The target is a BolA-like protein from Trypanosomatidae.

Target sequence: MFRVAPRLLAAYTAADIQAKLESSEALKPVQSVRVVDVSAGCGSFFNIDIVSPVFQGKSLIQQHRLVNSVLEEEISTIHGFTLNTKSK

Starting minibinder sequence: SFLAIYKRVILDMIRRLSRRIRAPGAPAPEELRRELDLVERRETAAMERLFRERRGGGDRAEREEFEVAMWNLQNSFRVLRRDIAALEQ

Computed backbone of the complex, before any changes:
Amino acid sequence: MFRVAPRLLAAYTAADIQAKLESSEALKPVQSVRVVDVSAGCGSFFNIDIVSPVFQGKSLIQQHRLVNSVLEEEISTIHGFTLNTKSK
Amino acid sequence: SFLAIYKRVILDMIRRLSRRIRAPGAPAPEELRRELDLVERRETAAMERLFRERRGGGDRAEREEFEVAMWNLQNSFRVLRRDIAALEQ
């Protein structure tokens, strides 16, 4: 049997990330969240789409920084993500 | 856009590096760190060159996309270095 690499780096699912974004006080009200694991379920790469009026009046950097602050723990363990923020 | 470059080019490279770090027979951690340093410097310089060469240098939206892409690039390499450090534990 081949030795398998450790799985220490796949700590979060798309559902975990979605739930965290939807429950975050900093992002309320959250109109929609879509999180897709684009690493074939390995939890290494995610595409994140989030719509919230909280983004209105904020620059792109401010919007991304806000989401990154909510996902601080998750970002420290995943290899990459794409983030699309809209105020609708 | 610079966010699109990060999504298509940089993340694909990060995926390949991640697989390399985990692969059986991977180089020693020191060699992996040297490789990451070289790749990060190369990609950082390429992104900076692309930004300088765009005539829309006064476009605030483009500058902000560039800054976000650079932060994401740096963050991805930080995580890869944590992966290497974990191999030594």

All structures and binding effects described here are computational predictions, not measurements.

In the first round, the predicted change in binding for the binder substitution Asp83→Glu is a decrease. Asp83, in helix 3, lies against target His79 and hydrogen-bonds to it, whereas the variant cannot be placed reliably on the target. Glutamate keeps the charge, so its extra length is the likely problem. The starting design remains the parent sequence.

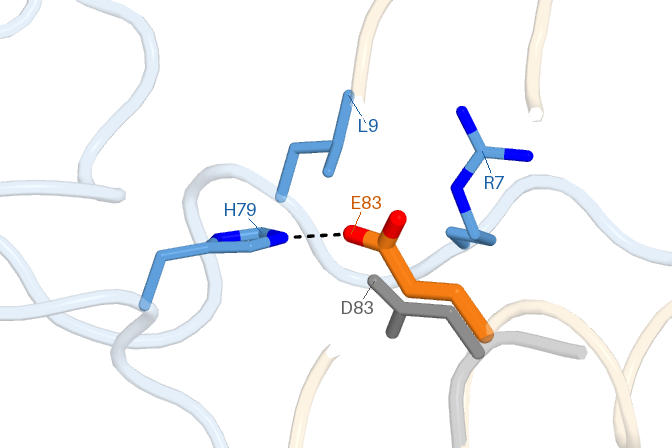
Asp83→Glu with target Arg7, Leu9 and His79; close-ups show the old side chain in gray, the new one in orange and target residues in blue. Throughout, dashed lines are the polar contacts of just the one model drawn; the text follows the consensus of the predictions, so the two can differ.

If the binder is edited by Glu67→Gln + Arg82→Asn, it is predicted to bind far less strongly. In helix 3, Glu67 rests against target Ile61 and Arg82 hydrogen-bonds to the backbone of target Ser76. The variant has no dependable binding mode and is dropped. Asparagine may be too short to reach that backbone, but the round does not separate the substitutions.

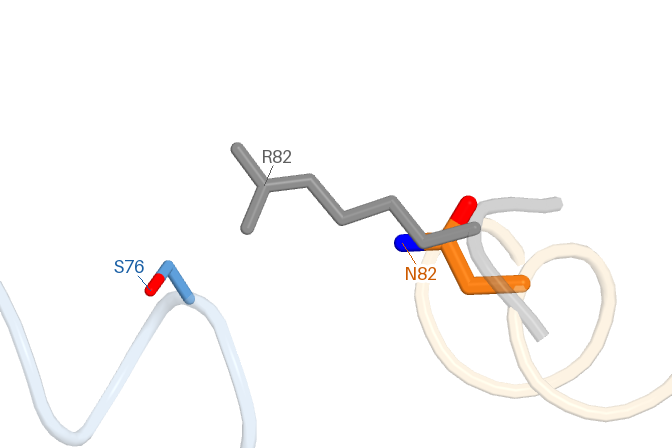
Arg82→Asn beside target Ser76.

With Tyr6→Gln + Ser18→Gln, both in helix 1, affinity is expected to increase. Ser18 only grazes target His79, while the longer Gln18 contacts target Arg7 and Cys42; position 6 makes marginal contact before and after. The binder shifts, bringing its Lys7 and Ile10 against target Phe45 and letting Lys7 hydrogen-bond to target Asn47. Binder Leu11 and Arg15 leave target Gly80 and Phe45, respectively. The repositioning may explain the gain, though neither substitution can be credited alone. Both enter the parent sequence.

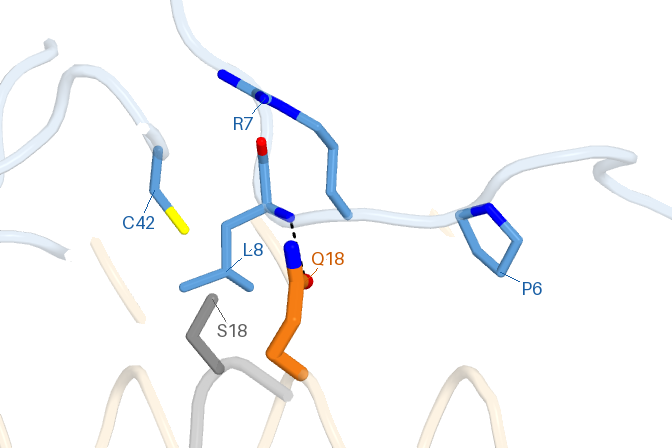
Ser18→Gln with target Pro6, Arg7, Leu8 and Cys42, the old binder superimposed on the new pose.

Once Val79→Ala + Leu87→Gln is introduced, the binder is modelled to hold the target much more loosely. Val79, in helix 3, sits against target Thr77, Ile78 and His79, whereas Leu87 has no persistent contact. The variant's placement is uncertain, and it is not kept. Lost nonpolar contact at position 79 is a plausible cause, although an effect of Gln87 cannot be excluded.

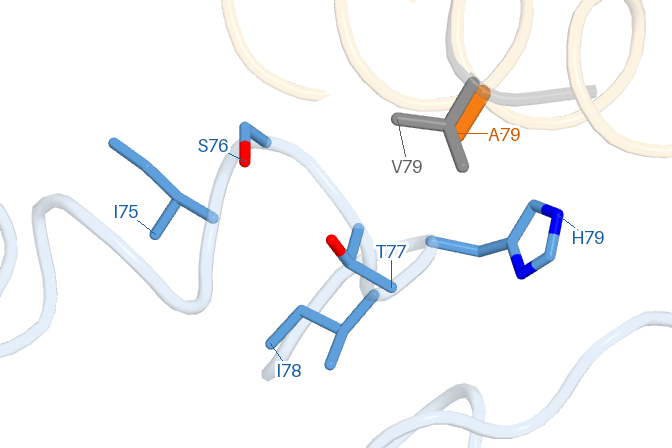
Val79→Ala with target residues Ile75 to His79, the variant superimposed on the earlier pose.

Versus the parent sequence, Lys7→Ile + Glu67→Asp is predicted to bind far worse. Binder Lys7 lies along target Phe45 and Thr82 and hydrogen-bonds to target Asn47, while Glu67 now only brushes target Ile61. No reliable complex emerges, and the pair is discarded. An isoleucine side chain cannot form the hydrogen bond, which may contribute to the loss.

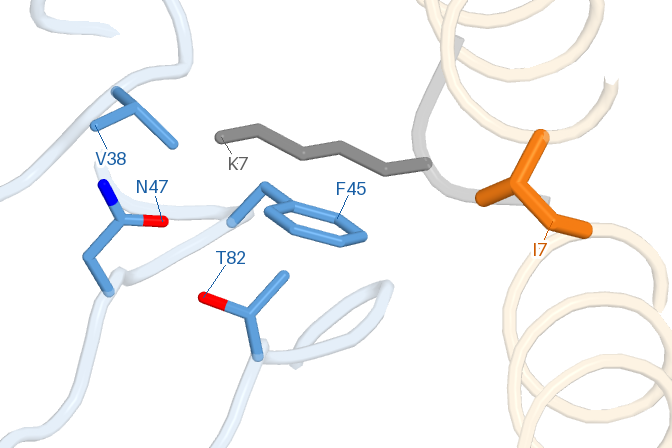
Lys7→Ile with target Val38, Phe45, Asn47 and Thr82, the variant superimposed on the earlier pose.

The computed change in binding for Asp83→Met is a large decrease. In the parent sequence, Asp83 contacts target Leu8 and hydrogen-bonds to target His79; with methionine, the binder finds no well-defined position. Together with the glutamate result, this suggests that the site needs a short, polar hydrogen-bonding partner. Asp83 is retained.

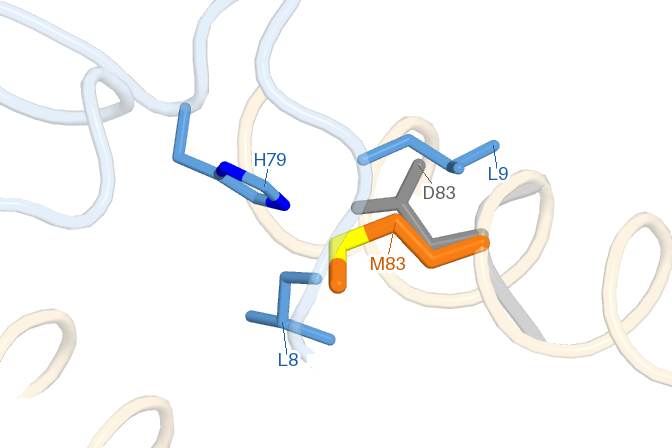
Asp83→Met with target Leu8, Leu9 and His79, the variant superimposed on the earlier pose.

If the binder carries Val68→Ile, it is expected to bind more strongly. Val68, in helix 3, touches target Ile61 and His64, and isoleucine keeps these contacts while also reaching target Leu60. Nearby, binder Glu64 gains a hydrogen bond to the backbone of target Ile61. The extra carbon probably fills space against this largely nonpolar patch of target helix. Ile68 is carried forward.

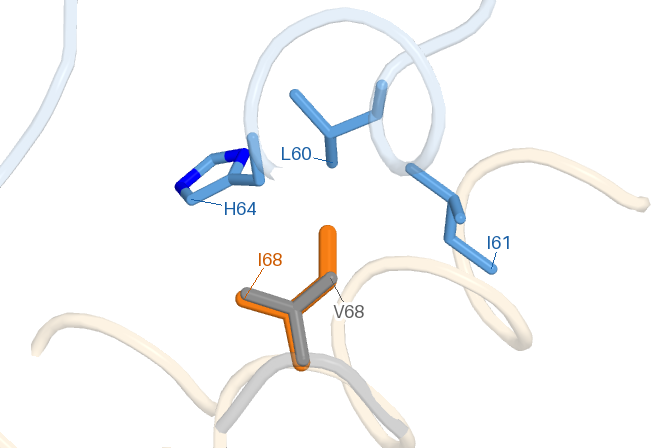
Val68→Ile with target Leu60, Ile61 and His64.

In the event of Ser76→Asn + Asp83→Ile, predicted affinity falls sharply. Both original helix 3 residues hydrogen-bond to target His79, with binder Ser76 engaging its backbone. The variant cannot be positioned with confidence and is set aside. Disturbing both partners of this histidine is a likely cause, but their shares are unresolved.

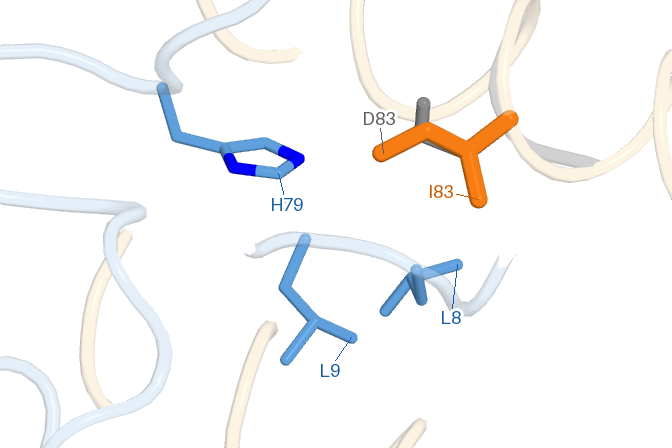
Asp83→Ile with target Leu8, Leu9 and His79, the variant superimposed on the earlier pose.

Once Arg60→His + Asp83→Asn is in place, modelled binding is much looser. Arg60, in helix 3, only skims target Ser59, whereas Asp83 engages target Leu8 and His79. The variant yields no trustworthy arrangement and is rejected. Asparagine is close to aspartate in size but neutral, so charge may matter at position 83, although His60 could also be responsible.

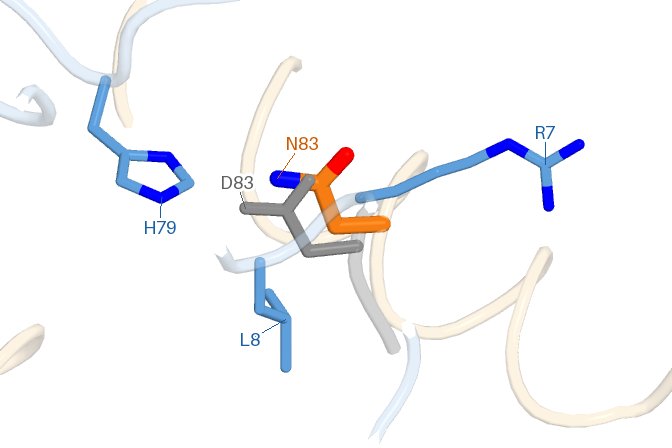
Asp83→Asn with target Arg7, Leu8 and His79.

Relative to the parent sequence, Lys7→Ile alone is computed to bind far worse. Lysine's contacts with target Phe45, Thr82 and Asn47 give way to an ill-defined complex. This round shows that the substitution is damaging even without Asp67. Lysine probably suits the site because it pairs a flexible hydrocarbon stem with a hydrogen-bonding tip, and it is kept.

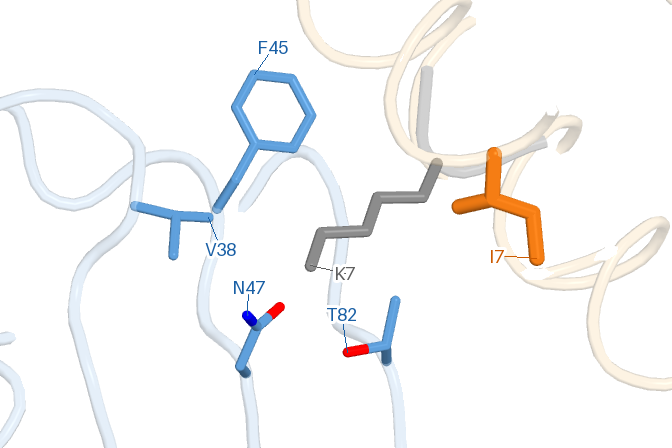
Lys7→Ile with target Val38, Phe45, Asn47 and Thr82.

For Arg22→Leu + Ser76→Trp, the predicted effect on binding is a large decrease. Leucine removes a helix 1 positive charge close to target Arg7, which could in principle relieve repulsion. Tryptophan, however, puts a bulky ring where serine hydrogen-bonds to the backbone of target His79. Crowding is plausible, but the variant has no reliable geometry to confirm it. Neither substitution is kept.

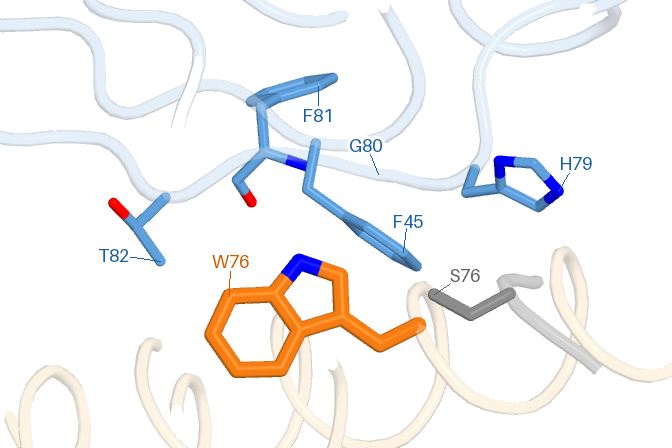
Ser76→Trp with target Phe45 and residues His79 to Thr82.

If Glu64→Met is applied, the binder is expected to bind far less strongly. Glu64, in helix 3, touches target Ile61 and hydrogen-bonds to the backbone of target Leu60 and Ile61. The variant lacks a settled placement and is discarded. Backbone amides at the start of a helix suit a carboxylate, an interaction that methionine presumably cannot replace.

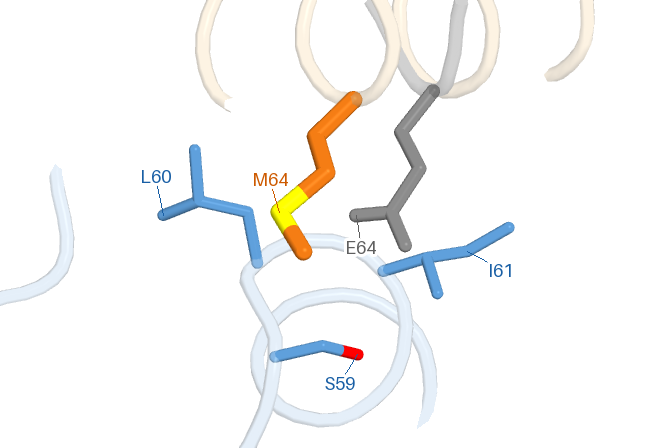
Glu64→Met with target Ser59, Leu60 and Ile61.

With Leu3→Gln, affinity is predicted to rise. Leu3, early in helix 1, makes no lasting target contact, whereas glutamine lies against target Thr82 and hydrogen-bonds to the backbone of target Leu83. Binder Gln6 also gains a hydrogen bond to the backbone of target Phe81, and Lys7 and Ile10 reach target Val38 and His79, respectively. Binder Leu17 loses target Leu8, and Val79 loses target Thr77. The new amide probably helps secure the helix along the target strand. Gln3 joins the parent sequence.

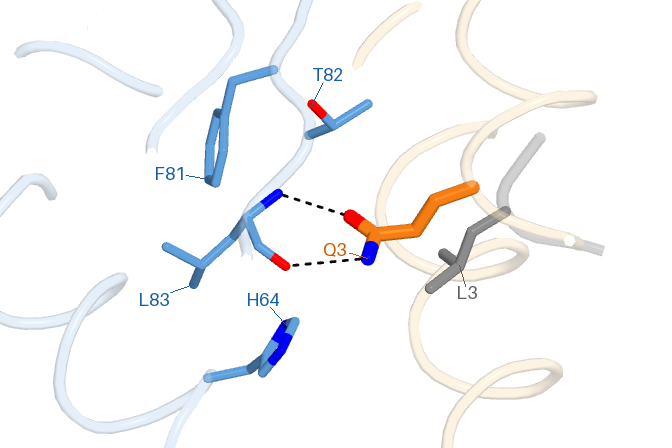
Leu3→Gln with target His64, Phe81, Thr82 and Leu83.

Once Ser76→Leu is made, the binder is predicted to bind much more loosely. Leucine touches target His79 but lacks serine's hydrogen bond to its backbone, and binder Gln6 loses its bond to target Phe81. New contacts from binder Ile14 and Val79 to target Ser44 and Ile78, respectively, do not compensate. A small polar residue appears necessary, consistent with the asparagine and tryptophan rounds, and serine stays.

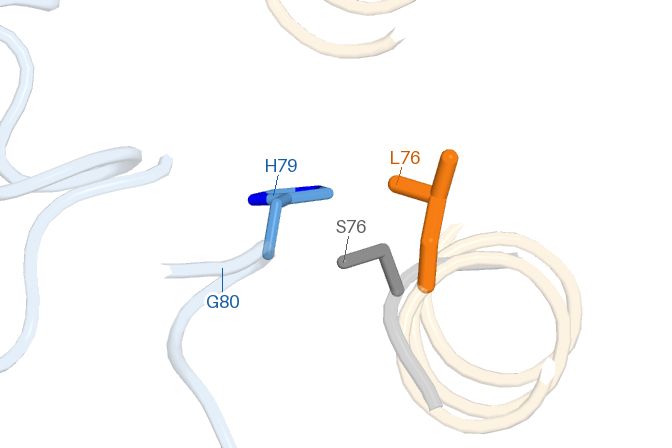
Ser76→Leu with target His79 and Gly80.

Versus the parent sequence, Gln6→Tyr + Asn72→Arg is modelled to bind better. The restored Tyr6 keeps the hydrogen bond to the backbone of target Phe81 and adds contact with target Phe45. In helix 3, Asn72 scarcely reaches target Phe81, whereas arginine lies against it and hydrogen-bonds to target His64 and Asn68. Both larger side chains may contribute, and both are carried forward.

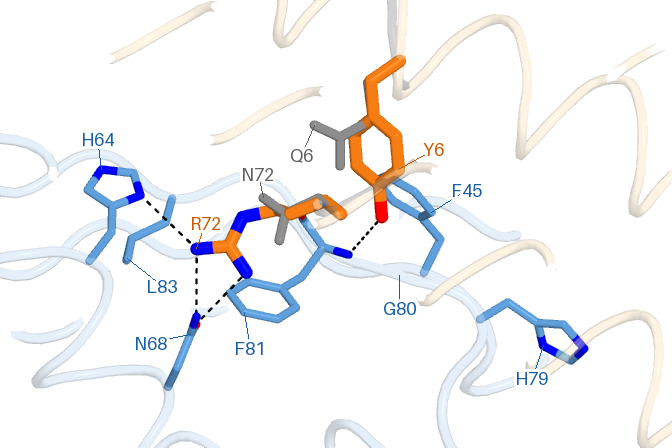
Gln6→Tyr + Asn72→Arg with target residues including Phe45, His64, Asn68 and Phe81.

The computed binding change for Ile68→Thr is a steep decrease. Ile68 covers target Leu60, Ile61 and His64, while the threonine variant cannot be reliably placed. A smaller, polar side chain probably suits this patch poorly, in line with the gain from valine to isoleucine. The parent sequence is unchanged.

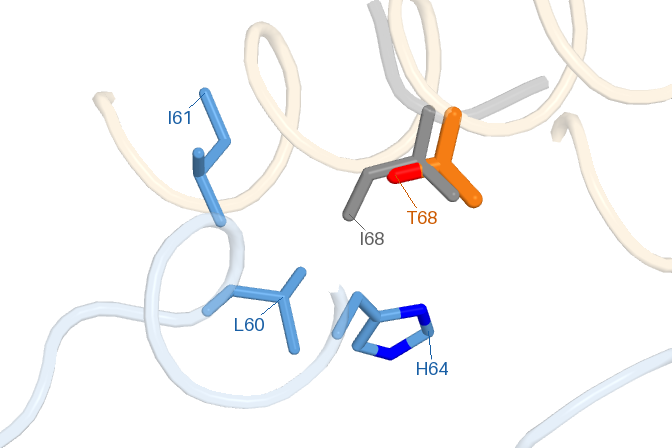
Ile68→Thr with target Leu60, Ile61 and His64, the variant superimposed on the earlier pose.

If the binder is edited by Lys7→Gln + Arg82→Lys, it is predicted to bind far less strongly. Lys82 preserves the hydrogen bond to the backbone of target Ser76, but Gln7 retains only target Thr82, losing Val38, Phe45 and Asn47. The binder shifts: its Leu11, Ile14 and Arg15 gain contacts, while Gln3 comes away from target Thr82 and Tyr6 from target Phe45 and Phe81. These changes point toward position 7 without isolating it. The pair is not kept.

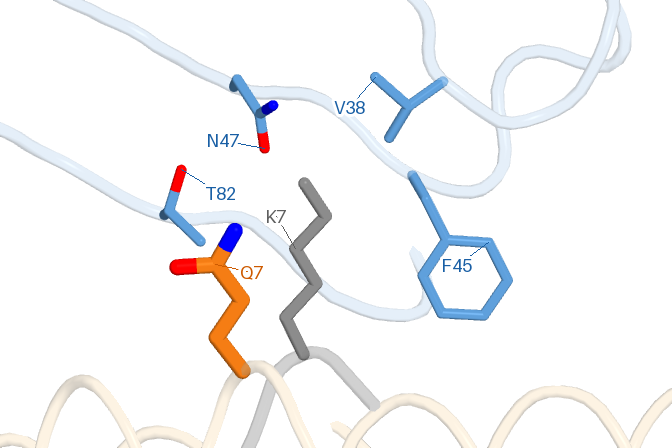
Lys7→Gln with target Val38, Phe45, Asn47 and Thr82.

The best design overall carries Leu3→Gln + Ser18→Gln + Val68→Ile + Asn72→Arg, with position 6 back at tyrosine. Its interface is modelled with confidence, and it is predicted to bind far better than the starting design.

Final sequence: SFQAIYKRVILDMIRRLQRRIRAPGAPAPEELRRELDLVERRETAAMERLFRERRGGGDRAEREEFEIAMWRLQNSFRVLRRDIAALEQ

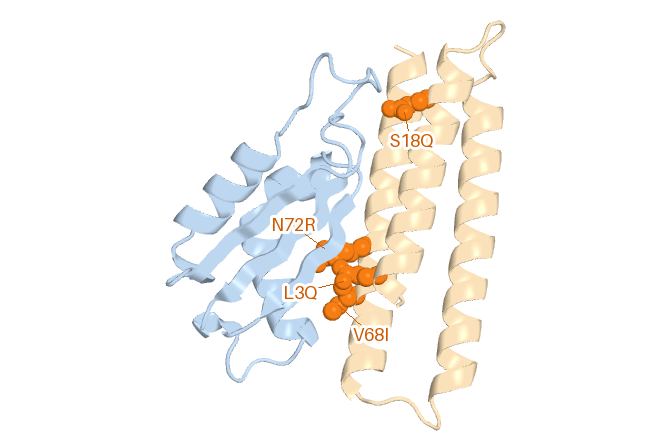
The final complex, with the target in pale blue, the binder in pale orange and side chains that differ from the start as orange spheres.

The predictions favor a binder that combines close nonpolar contact with hydrogen bonds to the target's backbone. In helix 1, this means a polar Gln3 reaching target Leu83 and a long, hydrogen-bonding Lys7 reaching target Asn47, with Tyr6, Ile10 and Leu11 gathered around target Phe45. In helix 3, an acidic Glu64 and a hydrophobic Ile68 suit target Leu60 and Ile61, while a small Ser76 and a short, acidic Asp83 hold target His79.

Support is weaker for binder Tyr6, Gln18, Arg72, Val79 and Arg82, which change only in pairs, although all but Gln18 contact the target in the final complex. The predictions disfavor isoleucine in place of binder Lys7, methionine in place of Glu64, a smaller or polar residue at position 68, added bulk at position 76, and every tested replacement of Asp83, even glutamate.